# An antibody Fv against the molybdopterin synthase sulfur carrier subunit

The surface this antibody covers combines helices and loops, with charged and polar side chains surrounding an exposed phenylalanine and leucine. It belongs to the molybdopterin synthase sulfur carrier subunit from Gammaproteobacteria.

Target sequence: MALVCFNASLEKHAGCANLTVAAQNYRALLEELTQRLPQLTQEVLTPLALVIDGEIVQEPFLADFSADAELHFIEKIAAG

Starting Fv: VH: QVQLQESGAGLVKPSETLSLTCGVAGGSISSNLWSWIRQPPGKGLEWIGEISRAGITNYNPSLKSRVTISVDTSKSQFSLKLSSVTAADTAVYYCARLEQLSYKNISFDYWGQGTLVTVSS VL: DIQMTQSPSILSASVGDRVTITCRASQSIVSWLAWYQQKPGKAPTLVIYDATSLYSGVPSRFSGTESGTEFTLTISSLQPDDFATYYCQQSFALALTFGQGTKLEIK

Folding the sequences together gives this model.
């Protein structure tokens, strides 16, 4: 299962430092996280970039990842 | 221009497996999510599921026990199998591309022409 | 699942009319709403994405609005080519769902 690691800001919404997930793509990841951690909403997560095994994906909507990936959410670099 | 074309048998017997293939031309199958959507005659649209180039699937929960979607990137094709069909599965079946048109929205920007599959005893 | 409820089911109108079609979500979907046009015997085509953004090549007489969980598609001056069935679709949840459709037909 993939491991999601939360920064301090997200940990406040999540209530945990990390979480294992069955999801293997971004769309399934958002569904699993928001169902298991109701205060971690799509509105909090969707503005963020996804780091997949150390690789930053600025627009992660169509991204997939391995079942043992390490995942982090970070602020997007673009001014928007 | 991306073009999608459904193919497969138009008549399937009850309890058997519906099988369709979507060919993708004019674009890379490896760069998007690819979906099956169906429409019973005279009725609305129902999303069946999606697949990525790596074979990662998400299915409509109401259908997931009967649905298999697969991809063959070397042939630029993806496929649908729907098992244990009944008359309720009679529909026009579309393949479509799911595209991120903005950072906060995804939509189906290219559709195949659709193929009617009839389930008849 | 997020239910999308369209109204009206059938809308009769004349060329030149201003028409409005409504779609209501069963929960907040923010702006994650698309509108599609479908003519008989054809696949749907994208009209509006992101609730209010016009897809490339779509005439400017089409517009979308959002207010809470209610979304509208408006055609400011109906043309003969606009008689079709219109569907809304949410992409907020993993399970994508469509409204049941609104048939726009000639009066």

None of these antibodies has been made or assayed, so all structures and binding effects are predictions. Antibody residues are marked VH or VL and numbered sequentially along each chain; unmarked residues are the target's. Each round is compared with the template, the best design so far.

## CDR-L3, CDR-H2 and the surface around Arg27

Round 1 makes the swap VL p.Leu94Asp. The leucine lies against Arg27, Ala28 and Glu31, with a backbone hydrogen bond to Arg27. The variant ranks far lower, and no reliable binding mode emerges. Aspartate probably sacrifices nonpolar contact while bringing negative charge close to Glu31.

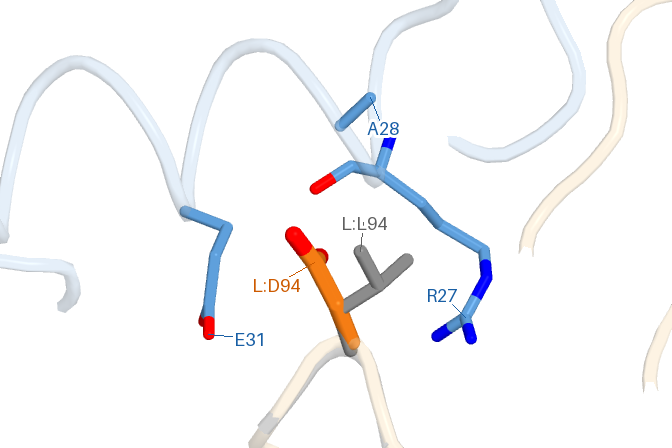
VL p.Leu94Asp is overlaid on the template's pose, with the old side chain gray, the new one orange, and target Arg27, Ala28 and Glu31 blue. Throughout, dashed lines are the polar contacts of just the one model drawn; the text counts only contacts that most of the models share.

Round 2 introduces VH p.Ile56Lys/p.Asn105Ser. The isoleucine covers Gln24, Asn25 and Asp64, while the asparagine has no consistent partner. The pair is predicted to weaken binding greatly, leaving the antibody's placement uncertain. Lysine may fit the isoleucine's site poorly, but the two effects cannot be separated.

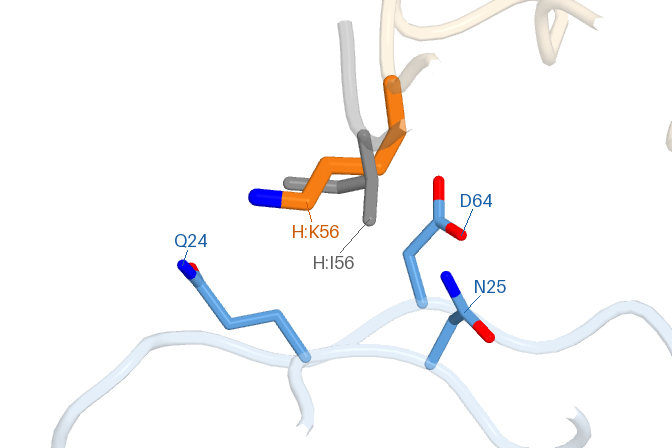
VH p.Ile56Lys is shown with target Gln24, Asn25 and Asp64.

In round 3, VL p.Ser91Asp/p.Leu96Thr replaces two residues that only graze Arg27. This design ranks far lower and has no dependable pose. Although an acid near arginine looks attractive, burying two polar groups may cost more than it returns.

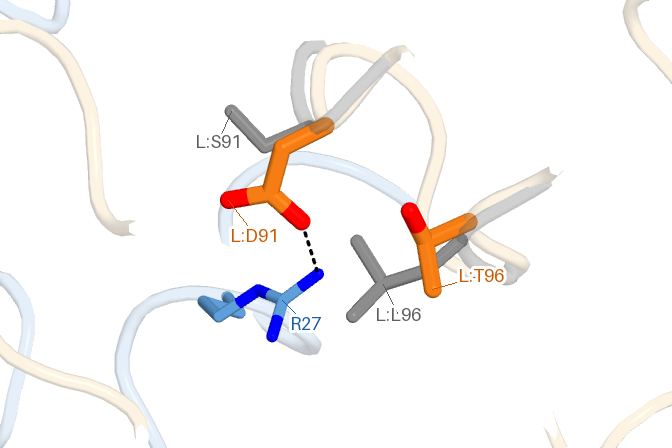
VL p.Ser91Asp/p.Leu96Thr is shown with target Arg27.

Round 4 changes the same lightly touching leucine alone, as VL p.Leu96Phe. The swap is predicted to strengthen binding and enters the template. Phenylalanine now rests against Arg27, plausibly because its broad ring fills more space and suits arginine's flat, positive end.

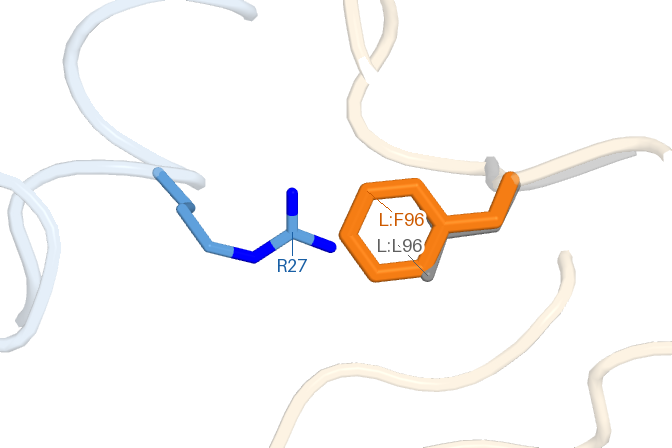
VL p.Leu96Phe appears beside target Arg27.

## The Phe61–Leu62 patch and its surroundings

Round 5 combines VH p.Ser31Arg with VL p.Ser91Ile. The VH serine brushes Leu62, and the VL serine now makes no steady contact. The variant ranks higher, and both swaps are kept. VH Arg31 and VL Ile91 only skim Leu62 and Phe61, respectively, but VH Leu98 now settles against both. VH Gln100 trades packing on Phe61 for a hydrogen bond to its backbone, and VH Ile106 leaves Arg27. The benefit may come from repositioning CDR-H3, though neither swap can be credited alone.

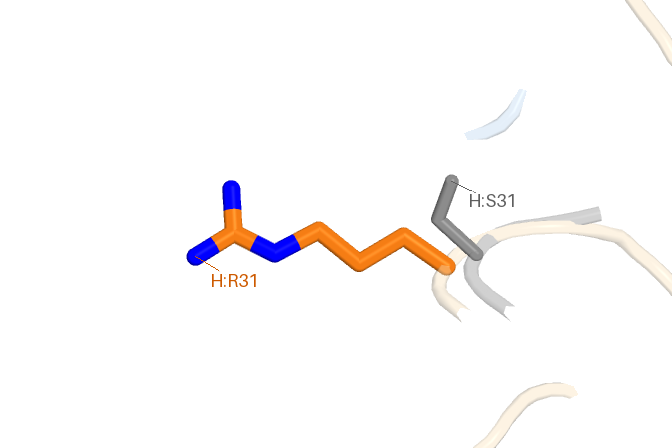
VH p.Ser31Arg is shown with no target residue near enough to draw.

Round 6 applies VL p.Phe92Thr/p.Ala93Val. The phenylalanine meets Gln42 through packing and a backbone hydrogen bond, and the alanine has a backbone hydrogen bond to Arg27. Predicted binding weakens sharply, with no trustworthy pose. Two adjacent β-branched residues may distort the backbone that makes these bonds.

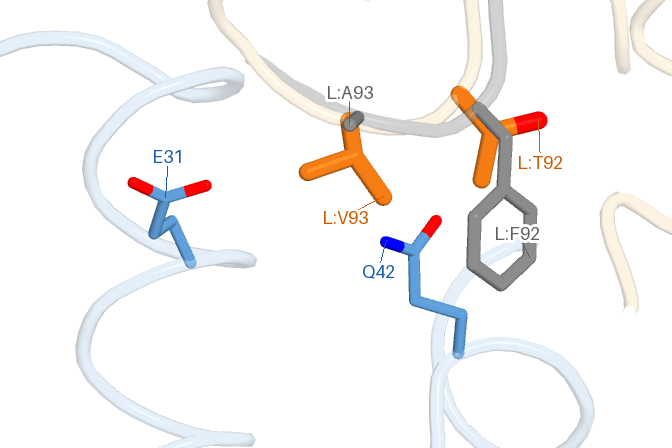
VL p.Phe92Thr/p.Ala93Val is overlaid on the template's pose near target Glu31 and Gln42.

In round 7, VH p.Leu33Arg replaces a side chain resting on Leu62. The rank is essentially unchanged, so the template stays. Arginine contacts Asn25 and Leu62 and forms a salt bridge with Asp64, but VH Leu98 loses Phe61, and VL Leu94 shifts its packing from Arg27 to Ala28. The gains and losses appear to cancel.

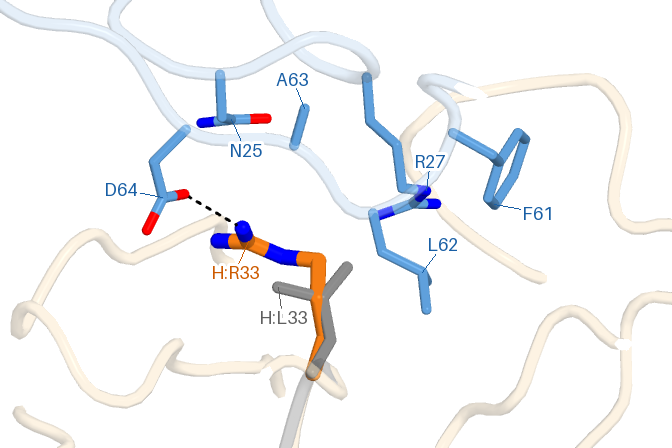
VH p.Leu33Arg is shown among target Asn25, Arg27, Phe61, Leu62, Ala63 and Asp64.

Round 8 makes VH p.Arg31Val/p.Leu98Trp. The arginine scarcely reaches Leu62, whereas the leucine lies against Phe61 and Leu62. The design ranks far lower and cannot be placed reliably. Crowding by tryptophan is a reasonable suspect, although valine may contribute.

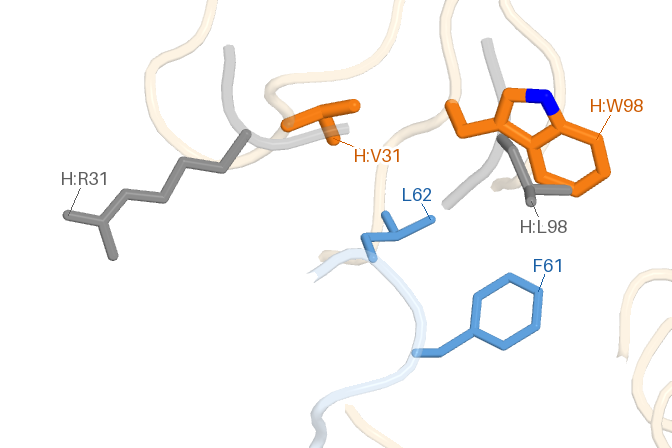
VH p.Arg31Val/p.Leu98Trp is shown with target Phe61 and Leu62.

## CDR-H3 and the neighboring loops

Round 9, VH p.Tyr103Asp, replaces a tyrosine that hydrogen-bonds to Thr46 and covers Thr46 and Pro47. The variant ranks lower. Aspartate merely brushes Glu59, Phe61 and Lys76, while VH Glu50 and VH Leu98 lose their packing. The short acid probably cannot span the gap that the ring fills.

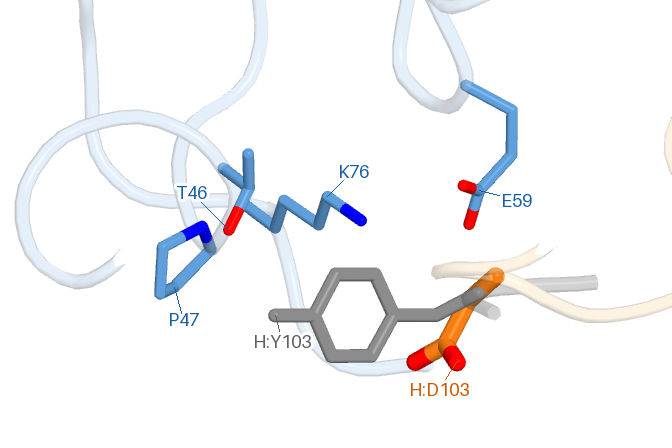
VH p.Tyr103Asp is shown with target Thr46, Pro47, Glu59 and Lys76.

Round 10 pairs VH p.Ile56Leu with VL p.Leu94Pro. The isoleucine contacts Gln24, Asn25 and Asp64; the VL leucine contacts Arg27 and Glu31 and has its backbone bond to Arg27. Together the swaps are predicted to weaken binding greatly, and no clear pose remains. Proline lacks an amide hydrogen and constrains the loop, so it could disrupt that bond, but its effect is not isolated.

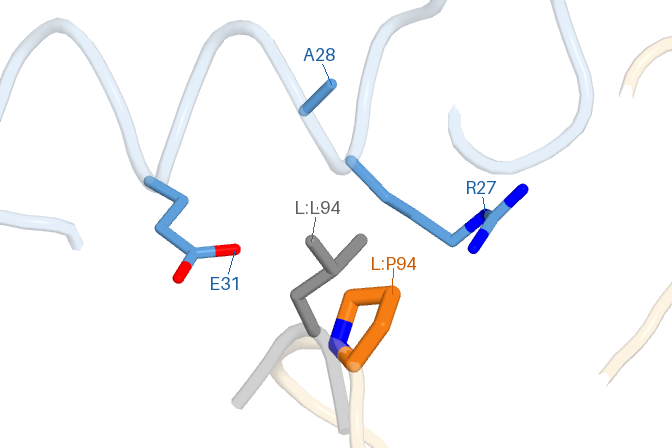
VL p.Leu94Pro appears beside target Arg27, Ala28 and Glu31.

Round 11 tests VH p.Gln100Met. Glutamine lies along Glu59 and Leu62 and hydrogen-bonds to the Phe61 backbone. The result ranks far lower. Methionine keeps the packing but loses the bond, while VH Leu98 loses Phe61 and Leu62 and VL Phe96 loses a contact with Phe61. The amide seems to position the loop in a way that similar size alone cannot.

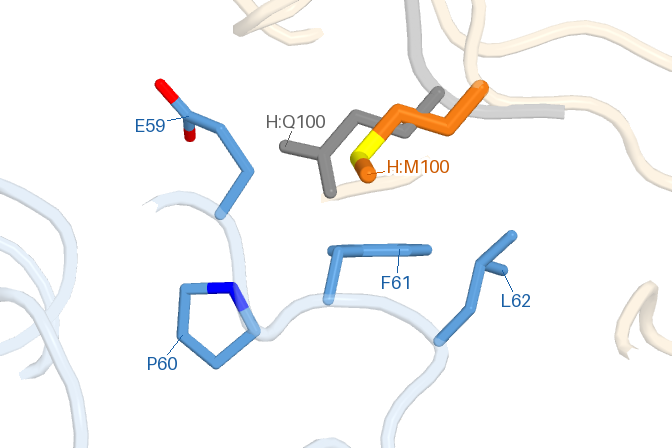
VH p.Gln100Met is shown with target Glu59, Pro60, Phe61 and Leu62.

## The edges near Glu43 and Asn25

In round 12, VL p.Val30Glu changes a residue that sits against Glu43. The variant ranks higher and becomes the template. Glutamate maintains that contact while bringing two negative charges together, so the contacts do not explain the gain.

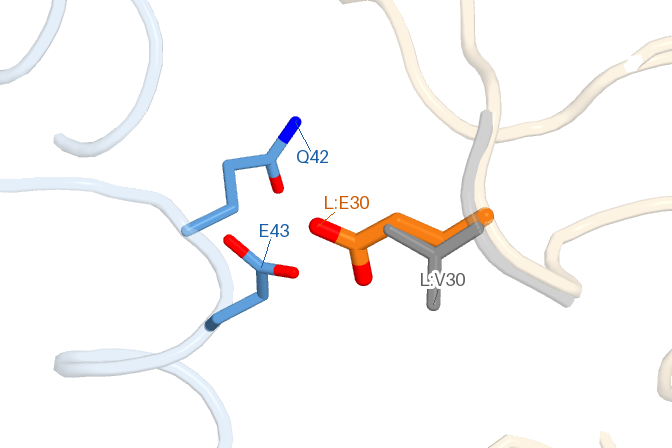
VL p.Val30Glu appears beside target Gln42 and Glu43.

Round 13 joins VH p.Ile56Thr, at the contact with Gln24, Asn25 and Asp64, to VL p.Phe92Ile, at the contact with Gln42. Predicted binding is about the same, and neither swap is kept. Both new residues preserve the packing, although the backbone bond to Gln42 disappears. Neither that bond nor the aromatic ring seems essential here.

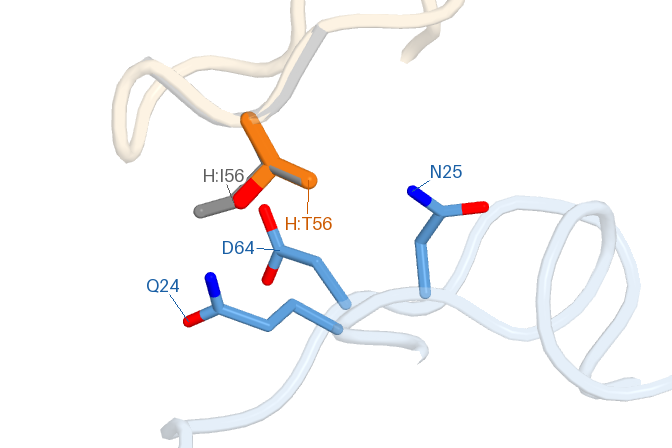
VH p.Ile56Thr is shown with target Gln24, Asn25 and Asp64.

## The loops over Phe61, Leu62 and Arg27

Round 14 makes VH p.Tyr103Asp/p.Ile106Leu. The tyrosine engages Thr46 and Pro47, and the isoleucine touches Phe61. The pair ranks far lower. Leucine still meets Phe61, but aspartate only grazes Glu59 and Phe61. VH Leu98 and VH Gln100 lose Leu62, and VH Glu50 loses its packing against Arg27. Round 9 suggests that removing tyrosine explains at least part of the decline.

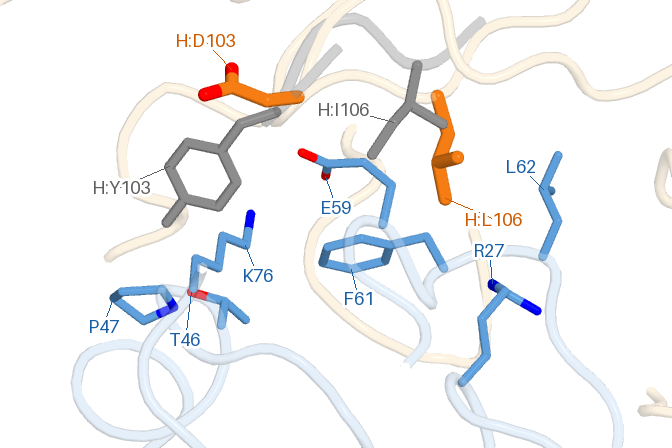
VH p.Tyr103Asp/p.Ile106Leu is shown with target Arg27, Thr46, Pro47, Glu59, Phe61, Leu62 and Lys76.

Round 15, VH p.Ile106Ala, shortens the same neighbor of Phe61. This is predicted to weaken binding. Alanine still contacts Phe61, yet VH Tyr103 loses its hold on Thr46 and Pro47, suggesting that isoleucine's bulk braces CDR-H3.

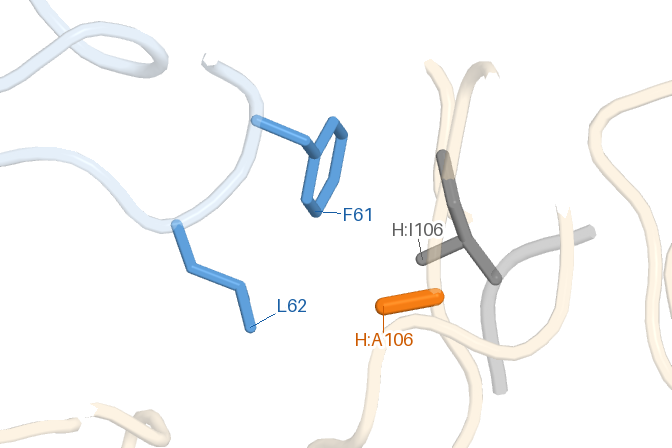
VH p.Ile106Ala appears beside target Phe61 and Leu62.

In round 16, VH p.Arg31His replaces a residue in marginal contact with Leu62. The variant ranks about level, and arginine stays. Histidine touches Leu62 just as lightly, while VL Glu30 gains a hydrogen bond to the Glu43 backbone. Arginine itself therefore seems unnecessary here.

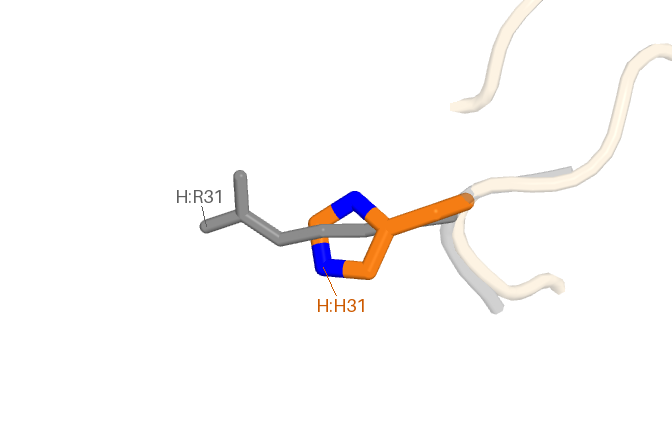
VH p.Arg31His is shown with no target residue close enough to include.

Round 17, VL p.Phe96Gln, replaces the ring lying against Arg27. The variant ranks far lower. Glutamine hardly reaches Arg27, VH Glu50 loses its packing there, and VH Ile56 and VH Asn58 lose their contacts with Asn25. As in round 4, a large nonpolar face appears to suit this site.

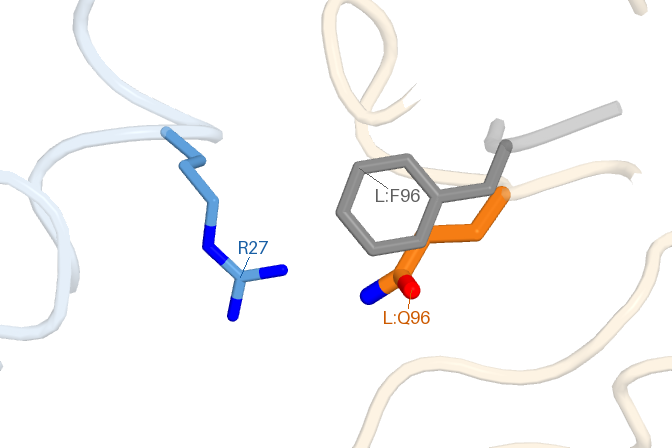
VL p.Phe96Gln is shown with target Arg27.

## The whole interface

The best design is the round 12 template, carrying VH p.Ser31Arg and VL p.Val30Glu/p.Ser91Ile/p.Leu96Phe. It ranks far higher than the start, and its interface is modelled with confidence.

Final Fv: VH: QVQLQESGAGLVKPSETLSLTCGVAGGSISRNLWSWIRQPPGKGLEWIGEISRAGITNYNPSLKSRVTISVDTSKSQFSLKLSSVTAADTAVYYCARLEQLSYKNISFDYWGQGTLVTVSS VL: DIQMTQSPSILSASVGDRVTITCRASQSIESWLAWYQQKPGKAPTLVIYDATSLYSGVPSRFSGTESGTEFTLTISSLQPDDFATYYCQQIFALAFTFGQGTKLEIK

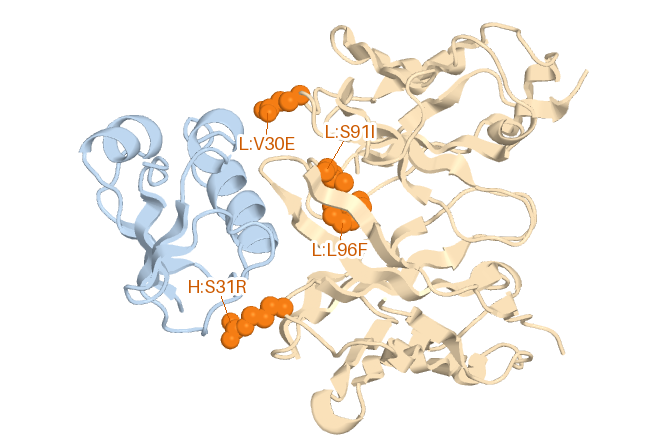
The final complex shows the target in pale blue, the antibody in pale orange, and side chains that differ from the start as orange spheres.

The predictions favor surrounding Arg27 with an acid at VH 50, an aromatic ring at VL 96 and leucine at VL 94. At Phe61 and Leu62, they favor medium-sized aliphatic residues at VH 98 and VH 106 and glutamine at VH 100, although its hydrogen bond is not retained in the final model. Tyrosine at VH 103 extends the interface to Thr46 and Pro47, alongside the unvaried VL Trp32. Glutamate is preferred to valine at VL 30 for unclear reasons, and VL Ile91 is supported only as part of a pair.

VH 31, VH 33, VH 56 and VL 92 each tolerate some change. The predictions argue against aspartate at VL 94 or VH 103, methionine at VH 100, glutamine at VL 96 and alanine at VH 106. Paired swaps also suggest caution with extra bulk at VH 98 and with proline or neighboring β-branched residues at VL 92–94.